Student: The target is a bacterial phosphoglycolate phosphatase: MIKAIIFDFDGVLVESAHIKTEAFRRLFSHWGNKVHEVVEYHIQNAGISRYVKFKNIYENILHEPYTEEIGLKLGGKFSKIVLNEIKRALFVKGAEEFLHKNYNRYLFFIASGTPQDELNGIICFKGINKYFKNIFGAPATKPEIINSIVKKNKLGKGEVVLIGDAESDKKAAESTEIHFILRLNAENSHVLSHHTIKDLTELKEKIMEFDSVSTNISYV

The starting minibinder is: MSSGESVSELLERVRRAVEKLMANRGSFAFTDPGALARIEERLREAADRGDLSTALAALWELILYAEDEEARDAIFDLIEEVKAALRRERQ

Predicted structure:
């Protein structure tokens, strides 16, 4: 029986996955043809910390020296781009309703690659902080967050489900041996999962499928 | 953060800068009627405790209510100061 639900934020609670993708395109637009490689790298690695991605882009795509100063400058520019759009981003269909109706039934958590303090501000602005027992952002990794949640709340791994939209989410659930549900969007057709939803109006029914059958945890 | 400025002094300066920014009529649209009071309280608490992370989260919330570029830029500058102080604390 599911007792805890861990949500990714971007592309799961809020329709912001494309905002992050466009931010990478704009931030690296002056690199000509390499912009396509940068955007593809981001899409394949959505949900990972932007600072991890900046380092990998410099080293493995641009082949340029990377320093912490470069990362901080890119991070500031990235935040300026995305914050203009986050205020207007809609909740994923069914998200607010699901949270409001079910927060007394399940323990709710957020696990995001967004820097912790930025994430905290956004969640307060969107008015949903009250539903979550804890909200976790970077630099904590999703496997670290999941393991901490399981241990601190004395949960069985089969009692926990991660709702994500990226390969990194699926891999985090896999490595920590918890259930995974993929929220389908326009950017994630490359991510395969046995359990999918189009939006959060489908989430309650999908979770009840785990409760009604003996299931081996499977990721595809 | 200025040379020699304590975390508490920085955060009190940040709190006062936000108060001045919010006095500018029309720079913000608080669609949540409690947001202003919540942000001001969190900044006060942060300054009292020397809590850089709480202050930073409050500034990130505030900037989402800003309606003009001048207000957003000013808040980003404060965010960068608090981030720099936070990095020094973590070393």
């Amino acid at each position: 029986m599911i007792k805890a639900i861990i949500f990714d934020f971007d592309g799961v609670l809020v329709e912001s996955a494309h905002i992050k993708t466009e931010a990478f395109r704009r931030l690296f637009s002056h690199w000509g043809n390499k912009v396509h490689e940068v955007v593809e790298y981001h899409i394949q690695n959505a949900g990972i910390s932007r600072y991890v991605k900046f380092k990998n882009i410099y080293e493995n795509i641009l082949h340029e020296p990377y320093t912490e100063e470069i990362g901080l400058k890119l991070g500031g520019k990235f935040s300026k781009i995305v914050l203009n759009e986050i205020k207007r981003a809609l909740f994923v269909k069914g998200a607010e309703e699901f949270l409001h109706k079910n927060y007394n039934r399940y323990l709710f958590f957020i696990a995001s690659g967004t820097p912790q303090d930025e994430l905290n501000g956004i969640i307060c602005f969107k008015g949903i902080n009250k539903y979550f027992k804890n909200i976790f952002g970077a630099p904590a990794t999703k496997p670290e967050i999941i393991n901490s949640i399981v241990k601190k709340n004395k949960l069985g791994k089969g009692e926990v489900v991660l709702i994500g939209d990226a390969e990194s989410d699926k891999k985090a659930a896999e490595s920590t041996e918890i259930h995974f549900i993929l929220r389908l969007n326009a950017e994630n057709s490359h991510v395969l999962s046995h359990h999918t939803i189009k939006d959060l109006t489908e989430l309650k029914e999908k979770i009840m499928e785990f409760d009604s059958v003996s299931t081996n945890i499977s990721y595809v | 953060m200025s040379s020699g400025e304590s975390v508490s002094e920085l955060l009190e300066r940040v709190r006062r800068a936000v108060e001045k920014l919010m006095a500018n009529r029309g720079s913000f649209a608080f669609t949540d009627p409690g947001a202003l009071a919540r942000i001001e309280e969190r900044l006060r608490e942060a300054a009292d405790r020397g809590d850089l992370s709480t202050a930073l989260a409050a500034l990130w919330e505030l900037i989402l209510y800003a309606e003009d570029e001048e207000a957003r830029d000013a808040i980003f500058d404060l965010i960068e100061e608090v981030k720099a102080a936070l990095r020094r604390e973590r070393q």

All structures and outcomes here are computed, with effects on binding read from scored models of the complex rather than measured.

What does Lys83→Gln do to the binder?

Tutor: It gives a far poorer predicted binder than the starting design, our template. Lys83, in helix 4, only grazes the target's Tyr51, yet with Gln the complex cannot be modelled reliably. So slight a contact doesn't explain the loss.

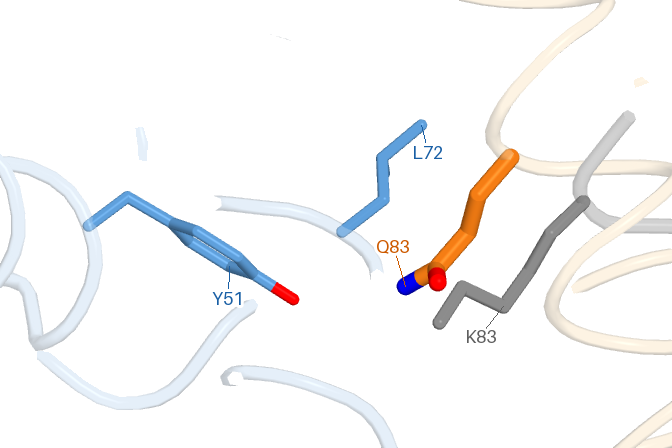
Lys83→Gln near the target's Tyr51 and Leu72, with the old side chain gray, the new one orange and target residues blue. Each close-up shows one of several predicted models, with close polar atoms joined by dashes; a bond that most other predictions lack is treated as absent in the text.

Student: What about Glu61→Ile + Leu86→Phe + Arg87→Gln?

Tutor: That design is far inferior by the score. In helix 3, Glu61 lies against the target's Gly121, Cys124 and Phe125, while Ile reaches only Cys124. In helix 4, position 86 loses a faint touch on the target's Asp117, and position 87 leaves its Leu72. New contacts elsewhere, including a hydrogen bond from the binder's Trp60 to Asp117, don't compensate. No single replacement can be blamed.

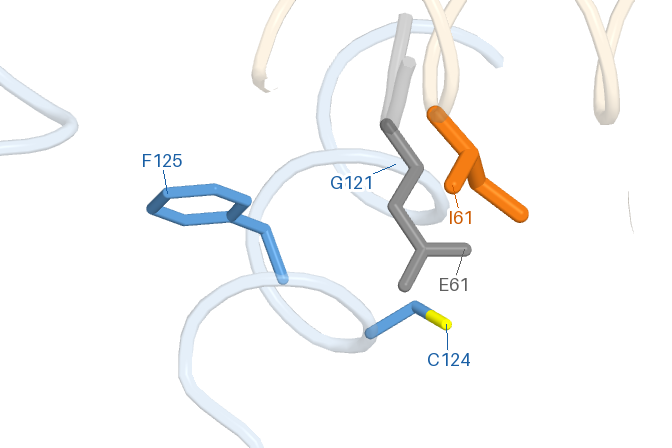
Glu61→Ile beside the target's Gly121, Cys124 and Phe125.

Student: And Arg87→Tyr alone?

Tutor: The score is about level, so the template stays. Both side chains rest on the target's Leu72, suggesting that this contact needs nonpolar surface more than charge.

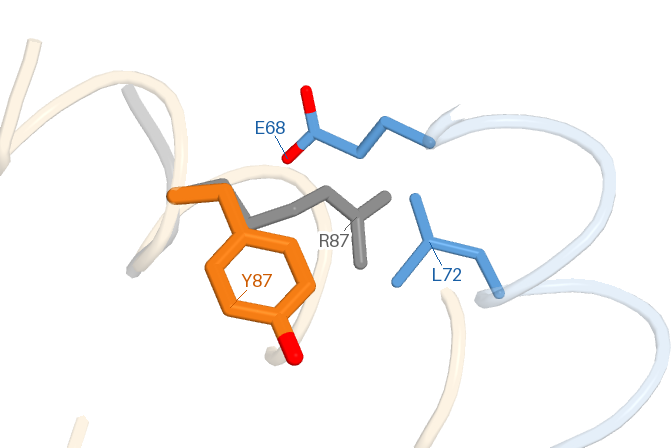
Arg87→Tyr with the target's Glu68 and Leu72.

Student: How does Arg38→Lys + Arg42→Thr + Lys83→Asn fare?

Tutor: It is a much poorer predicted binder, with no dependable placement on the target. The two helix 2 arginines only brush the target's Cys124. Lys83 is replaced again and may be responsible, but the effects can't be separated.

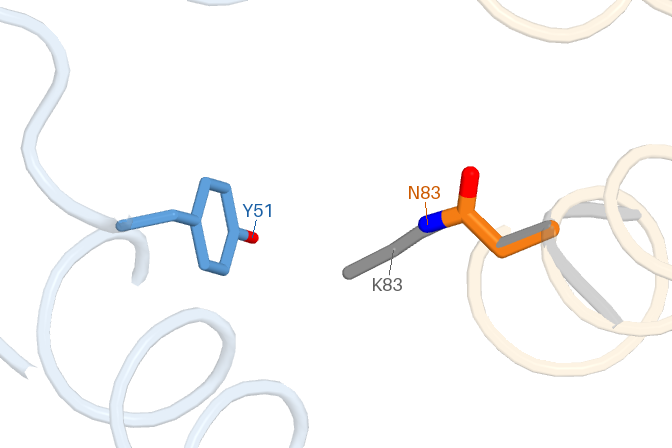
Lys83→Asn, laid onto the template's pose, near the target's Tyr51.

Student: What happens with Glu61→Ile + Phe76→Glu + Glu80→Gln?

Tutor: By the score it is far inferior, and its docking is uncertain. Glu80 hardly meets the target's Gly76, but Phe76, in helix 4, covers the target's Ser79, Lys80 and Leu83. A charge in place of that ring plausibly hurts, though the change at 61 may contribute too.

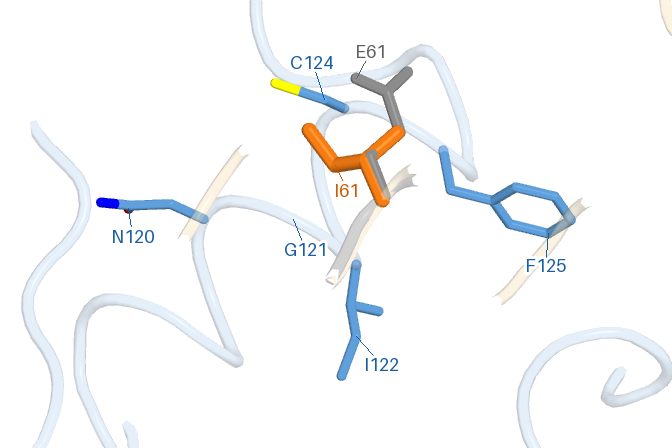
Glu61→Ile, laid onto the template's pose, with the target's Gly121, Cys124 and Phe125.

Student: What does Tyr65→Arg do?

Tutor: It makes a poorer predicted binder. Both residues, at the end of helix 3, contact the target's Phe125, but an aromatic ring probably fits there better than a flexible, charged chain.

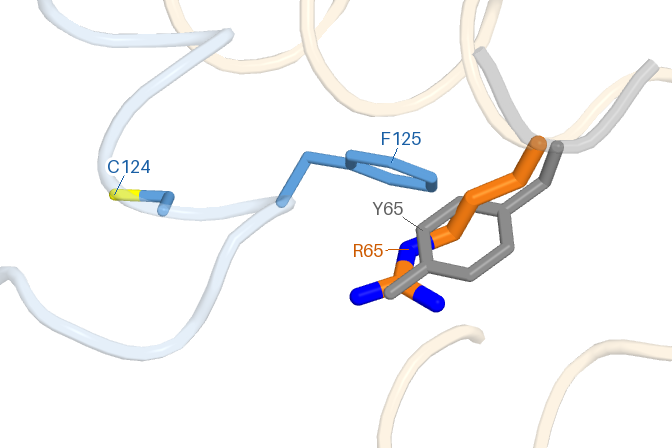
Tyr65→Arg beside the target's Cys124 and Phe125.

Student: And Leu64→Ile?

Tutor: This design is far inferior by the score. Leu64, in helix 3, nestles among the target's Leu83, Ile122 and Phe125, and its backbone hydrogen-bonds to the target's Lys87. With Ile, no trustworthy complex emerges. Ile is equally hydrophobic but branches nearer the backbone, so shape seems to matter.

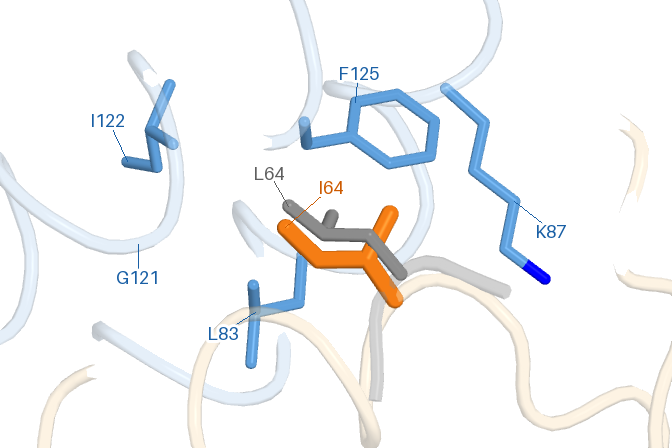
Leu64→Ile among the target's Leu83, Lys87, Ile122 and Phe125.

Student: How about Phe76→Tyr?

Tutor: The result is a poorer predicted binder. Tyr hydrogen-bonds to the backbone of the target's Gly76 and keeps touching Lys80, but leaves Ser79 and Leu83. The new bond apparently doesn't repay the lost packing.

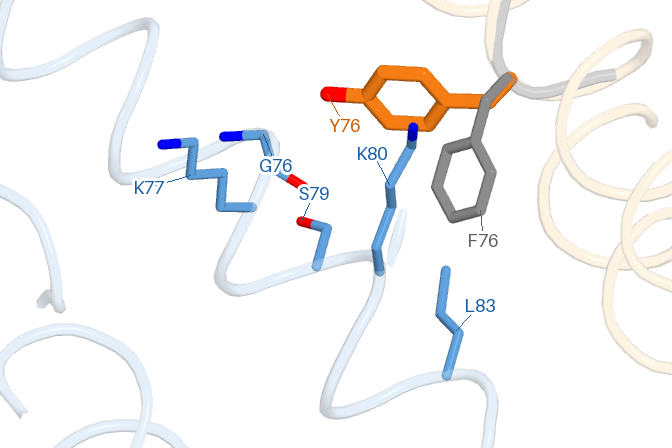
Phe76→Tyr with the target's Gly76, Ser79, Lys80 and Leu83.

Student: What comes of Ala66→Val?

Tutor: A far poorer predicted binder, with no settled position on the target. Ala66 sits in the loop after helix 3, where its backbone hydrogen-bonds to the target's Lys87. A branched side chain may distort that loop, though the contacts don't show this.

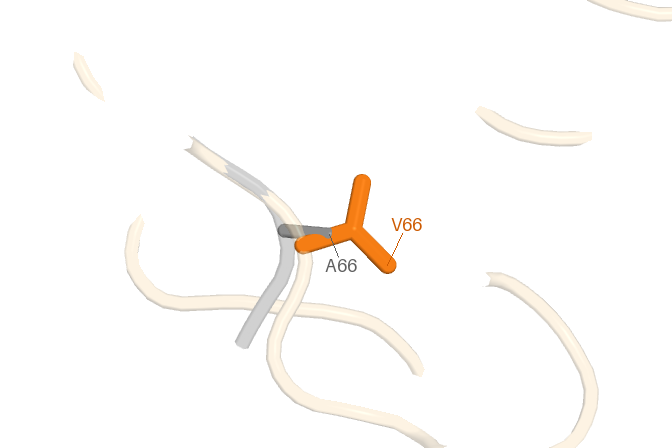
Ala66→Val, with no target residue close enough to be drawn.

Student: And Arg72→Thr?

Tutor: It is far superior by the score and becomes the template. Arg72, in helix 4, holds its positive charge close to the target's Lys87, whereas Thr makes no lasting contact. The gain probably comes from removing that repulsion.

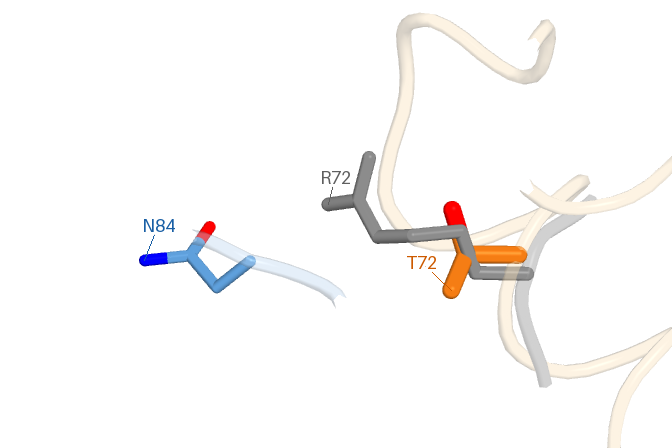
Arg72→Thr near the target's Asn84.

Student: What about Glu61→Tyr + Ile63→Thr + Leu64→Tyr?

Tutor: Against the new template it is far inferior by the score, and no reliable arrangement is found. All three helix 3 positions normally touch the target, with Ile63 on its Leu83. Tyr may crowd the site that Leu64 fills, while Thr offers less nonpolar surface, but neither is tested alone.

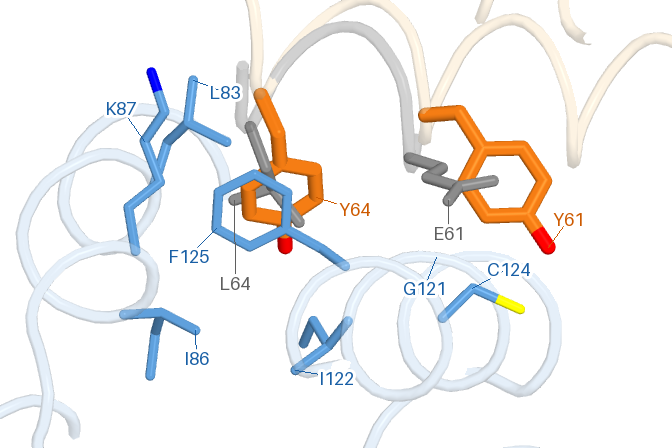
Leu64→Tyr and Glu61→Tyr with the target's Leu83, Ile122, Cys124 and Phe125.

Student: How does Ile63→Met do?

Tutor: It is a poorer predicted binder. Met still meets the target's Leu83, so the contacts leave the drop unexplained, although its greater flexibility could be a cost.

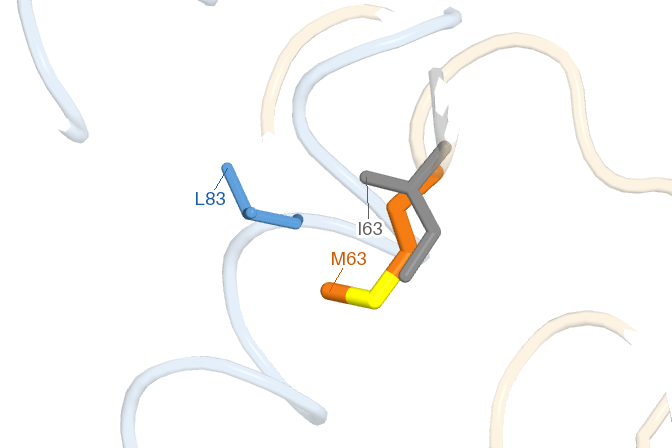
Ile63→Met beside the target's Leu83.

Student: And Leu64→Asp?

Tutor: The design is far inferior by the score, and its binding mode is unresolved. Asp would put a short, charged group against the target's hydrophobic Leu83, Ile122 and Phe125. Together with the Ile result, this suggests the site wants both Leu's nonpolar character and its shape.

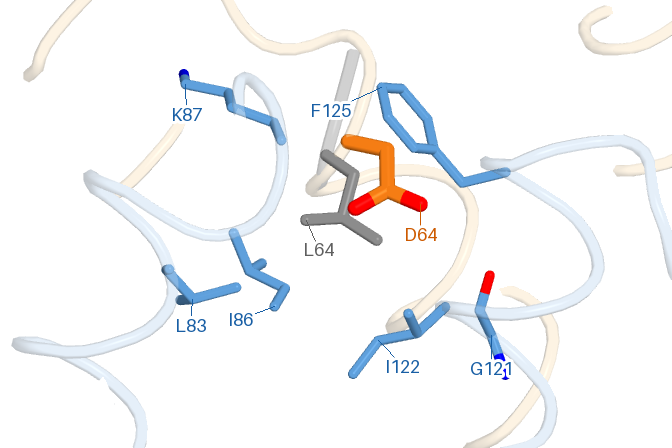
Leu64→Asp, laid onto the template's pose, among the target's Leu83, Ile122 and Phe125.

Student: What does Leu56→Asn give?

Tutor: A much poorer predicted binder. In helix 3, Leu56 lies against the target's Asp117, and Asn hydrogen-bonds to it instead. The binder's Leu64 and Phe76 gain contacts, but its Trp60 leaves the target's Ser79, and its Glu61 leaves Gly121 and Phe125. The polar replacement seems to shift the helix unfavorably.

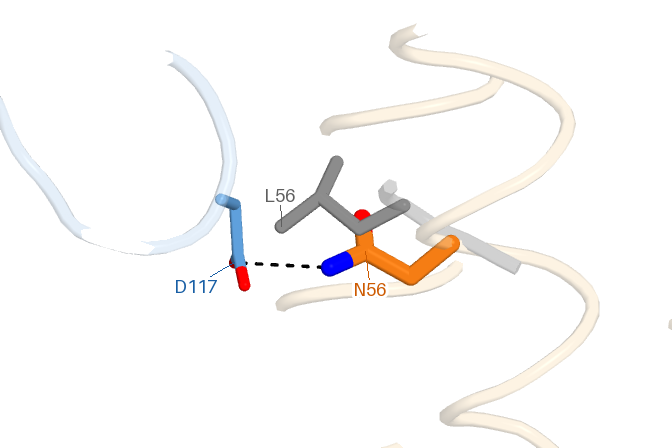
Leu56→Asn beside the target's Asp117.

Student: How about Glu61→Ala + Ala66→Asp + Lys83→Phe?

Tutor: By the score this is far inferior, with no credible docking. Ala has less reach than Glu61 toward the target's Gly121, Cys124 and Phe125, and positions 66 and 83 have each proved sensitive alone. Any of the three could be responsible.

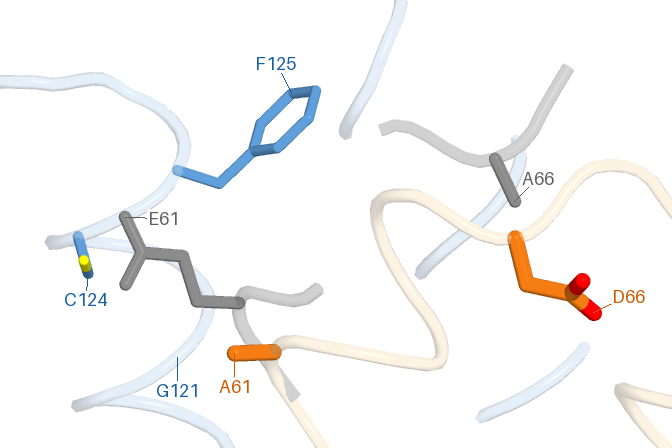
Glu61→Ala and Ala66→Asp with the target's Gly121, Cys124 and Phe125.

Student: And Trp60→Phe?

Tutor: That is a better predicted binder, and it takes over as the template. In helix 3, Trp60 touches the target's Ser79, Asp117 and Glu118. Phe keeps the latter two and trades Ser79 for Leu83, so the smaller ring may gain from a more hydrophobic partner.

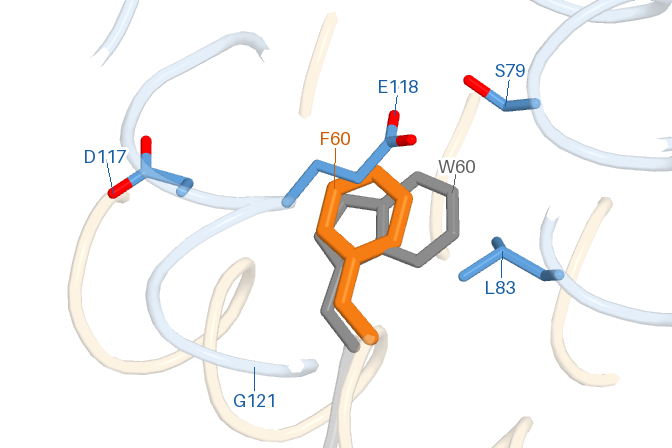
Trp60→Phe with the target's Ser79, Leu83, Asp117 and Glu118.

Student: What happens with Arg42→Lys + Leu56→Ile + Leu86→Lys?

Tutor: It is superior by the score, and all three replacements pass into the template. Lys86 forms a salt bridge with the target's Asp117, which Leu only skimmed. Ile56 keeps the packing on Asp117, and Lys42 just reaches the target's Cys124, where Arg had no consistent contact in the outgoing template. The salt bridge is an attractive explanation, but nothing isolates it.

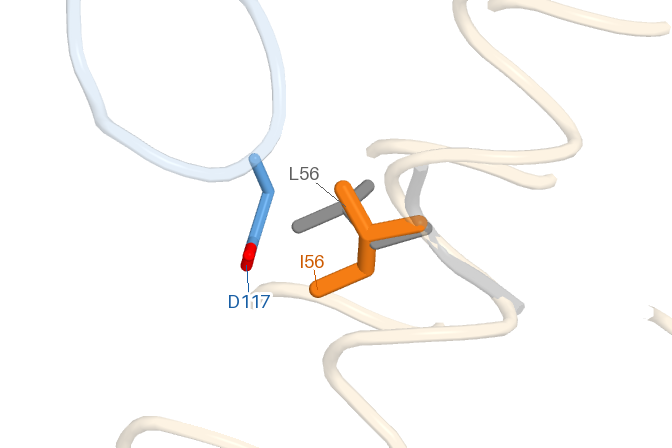
Leu56→Ile beside the target's Asp117.

Student: And Ala57→Ser?

Tutor: The score is essentially unchanged, so Ala stays. This helix 3 residue rests on the target's Asp117, and Ser hydrogen-bonds to that residue's backbone. The bond may merely offset the cost of taking a hydroxyl out of water.

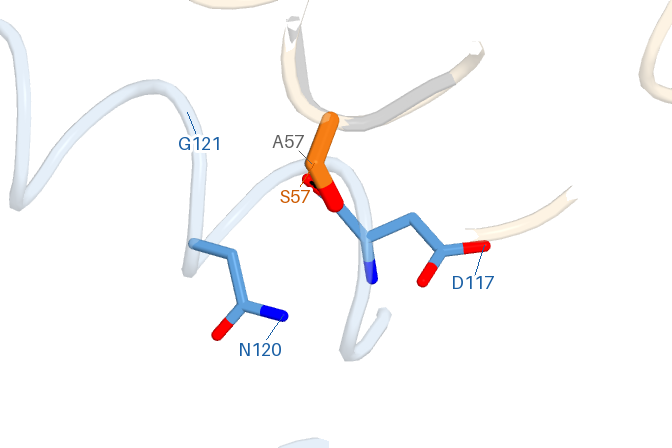
Ala57→Ser near the target's Asp117, Asn120 and Gly121.

Student: Which design is best overall?

Tutor: The one carrying Arg42→Lys + Leu56→Ile + Trp60→Phe + Arg72→Thr + Leu86→Lys. It is a far better predicted binder than the start, with a confidently modelled interface.

Its sequence is: MSSGESVSELLERVRRAVEKLMANRGSFAFTDPGALARIEEKLREAADRGDLSTAIAALFELILYAEDEEATDAIFDLIEEVKAAKRRERQ

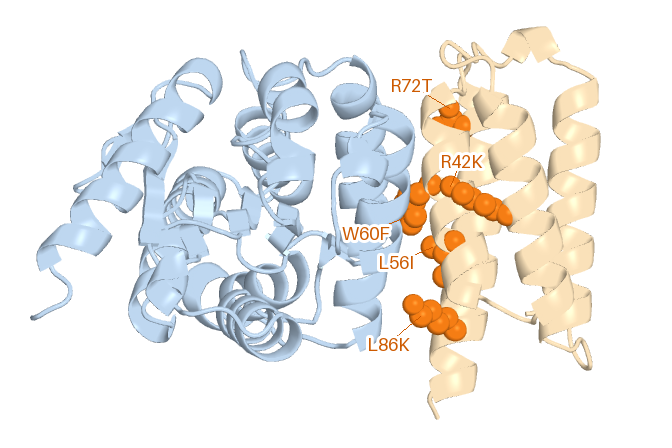
The whole final complex, with the target pale blue, the binder pale orange and side chains that differ from the start as orange spheres.

Student: So what does this target want from a binder?

Tutor: The predictions favor a largely nonpolar face on helix 3. That means Leu64 among the target's Leu83, Ile122 and Phe125, Phe60 against its Leu83 and Glu118, and Tyr65 on its Phe125. They also favor Ile63, a hydrophobic residue at 56 and a small Ala66, whose backbone bonds to the target's Lys87. Glu61 is worth keeping, though it is never replaced alone.

On helix 4, they favor Phe76, Lys83 and an uncharged residue such as Thr at 72, while 87 accepts Arg or Tyr. In the best design, the binder's Lys86 and Asp73 form salt bridges with the target's Asp117 and Lys80, respectively.

They argue against a positive charge at 72 near the target's Lys87, against reshaping Leu64 or enlarging Ala66, and against trading nonpolar packing for a hydrogen bond at 56 or 76.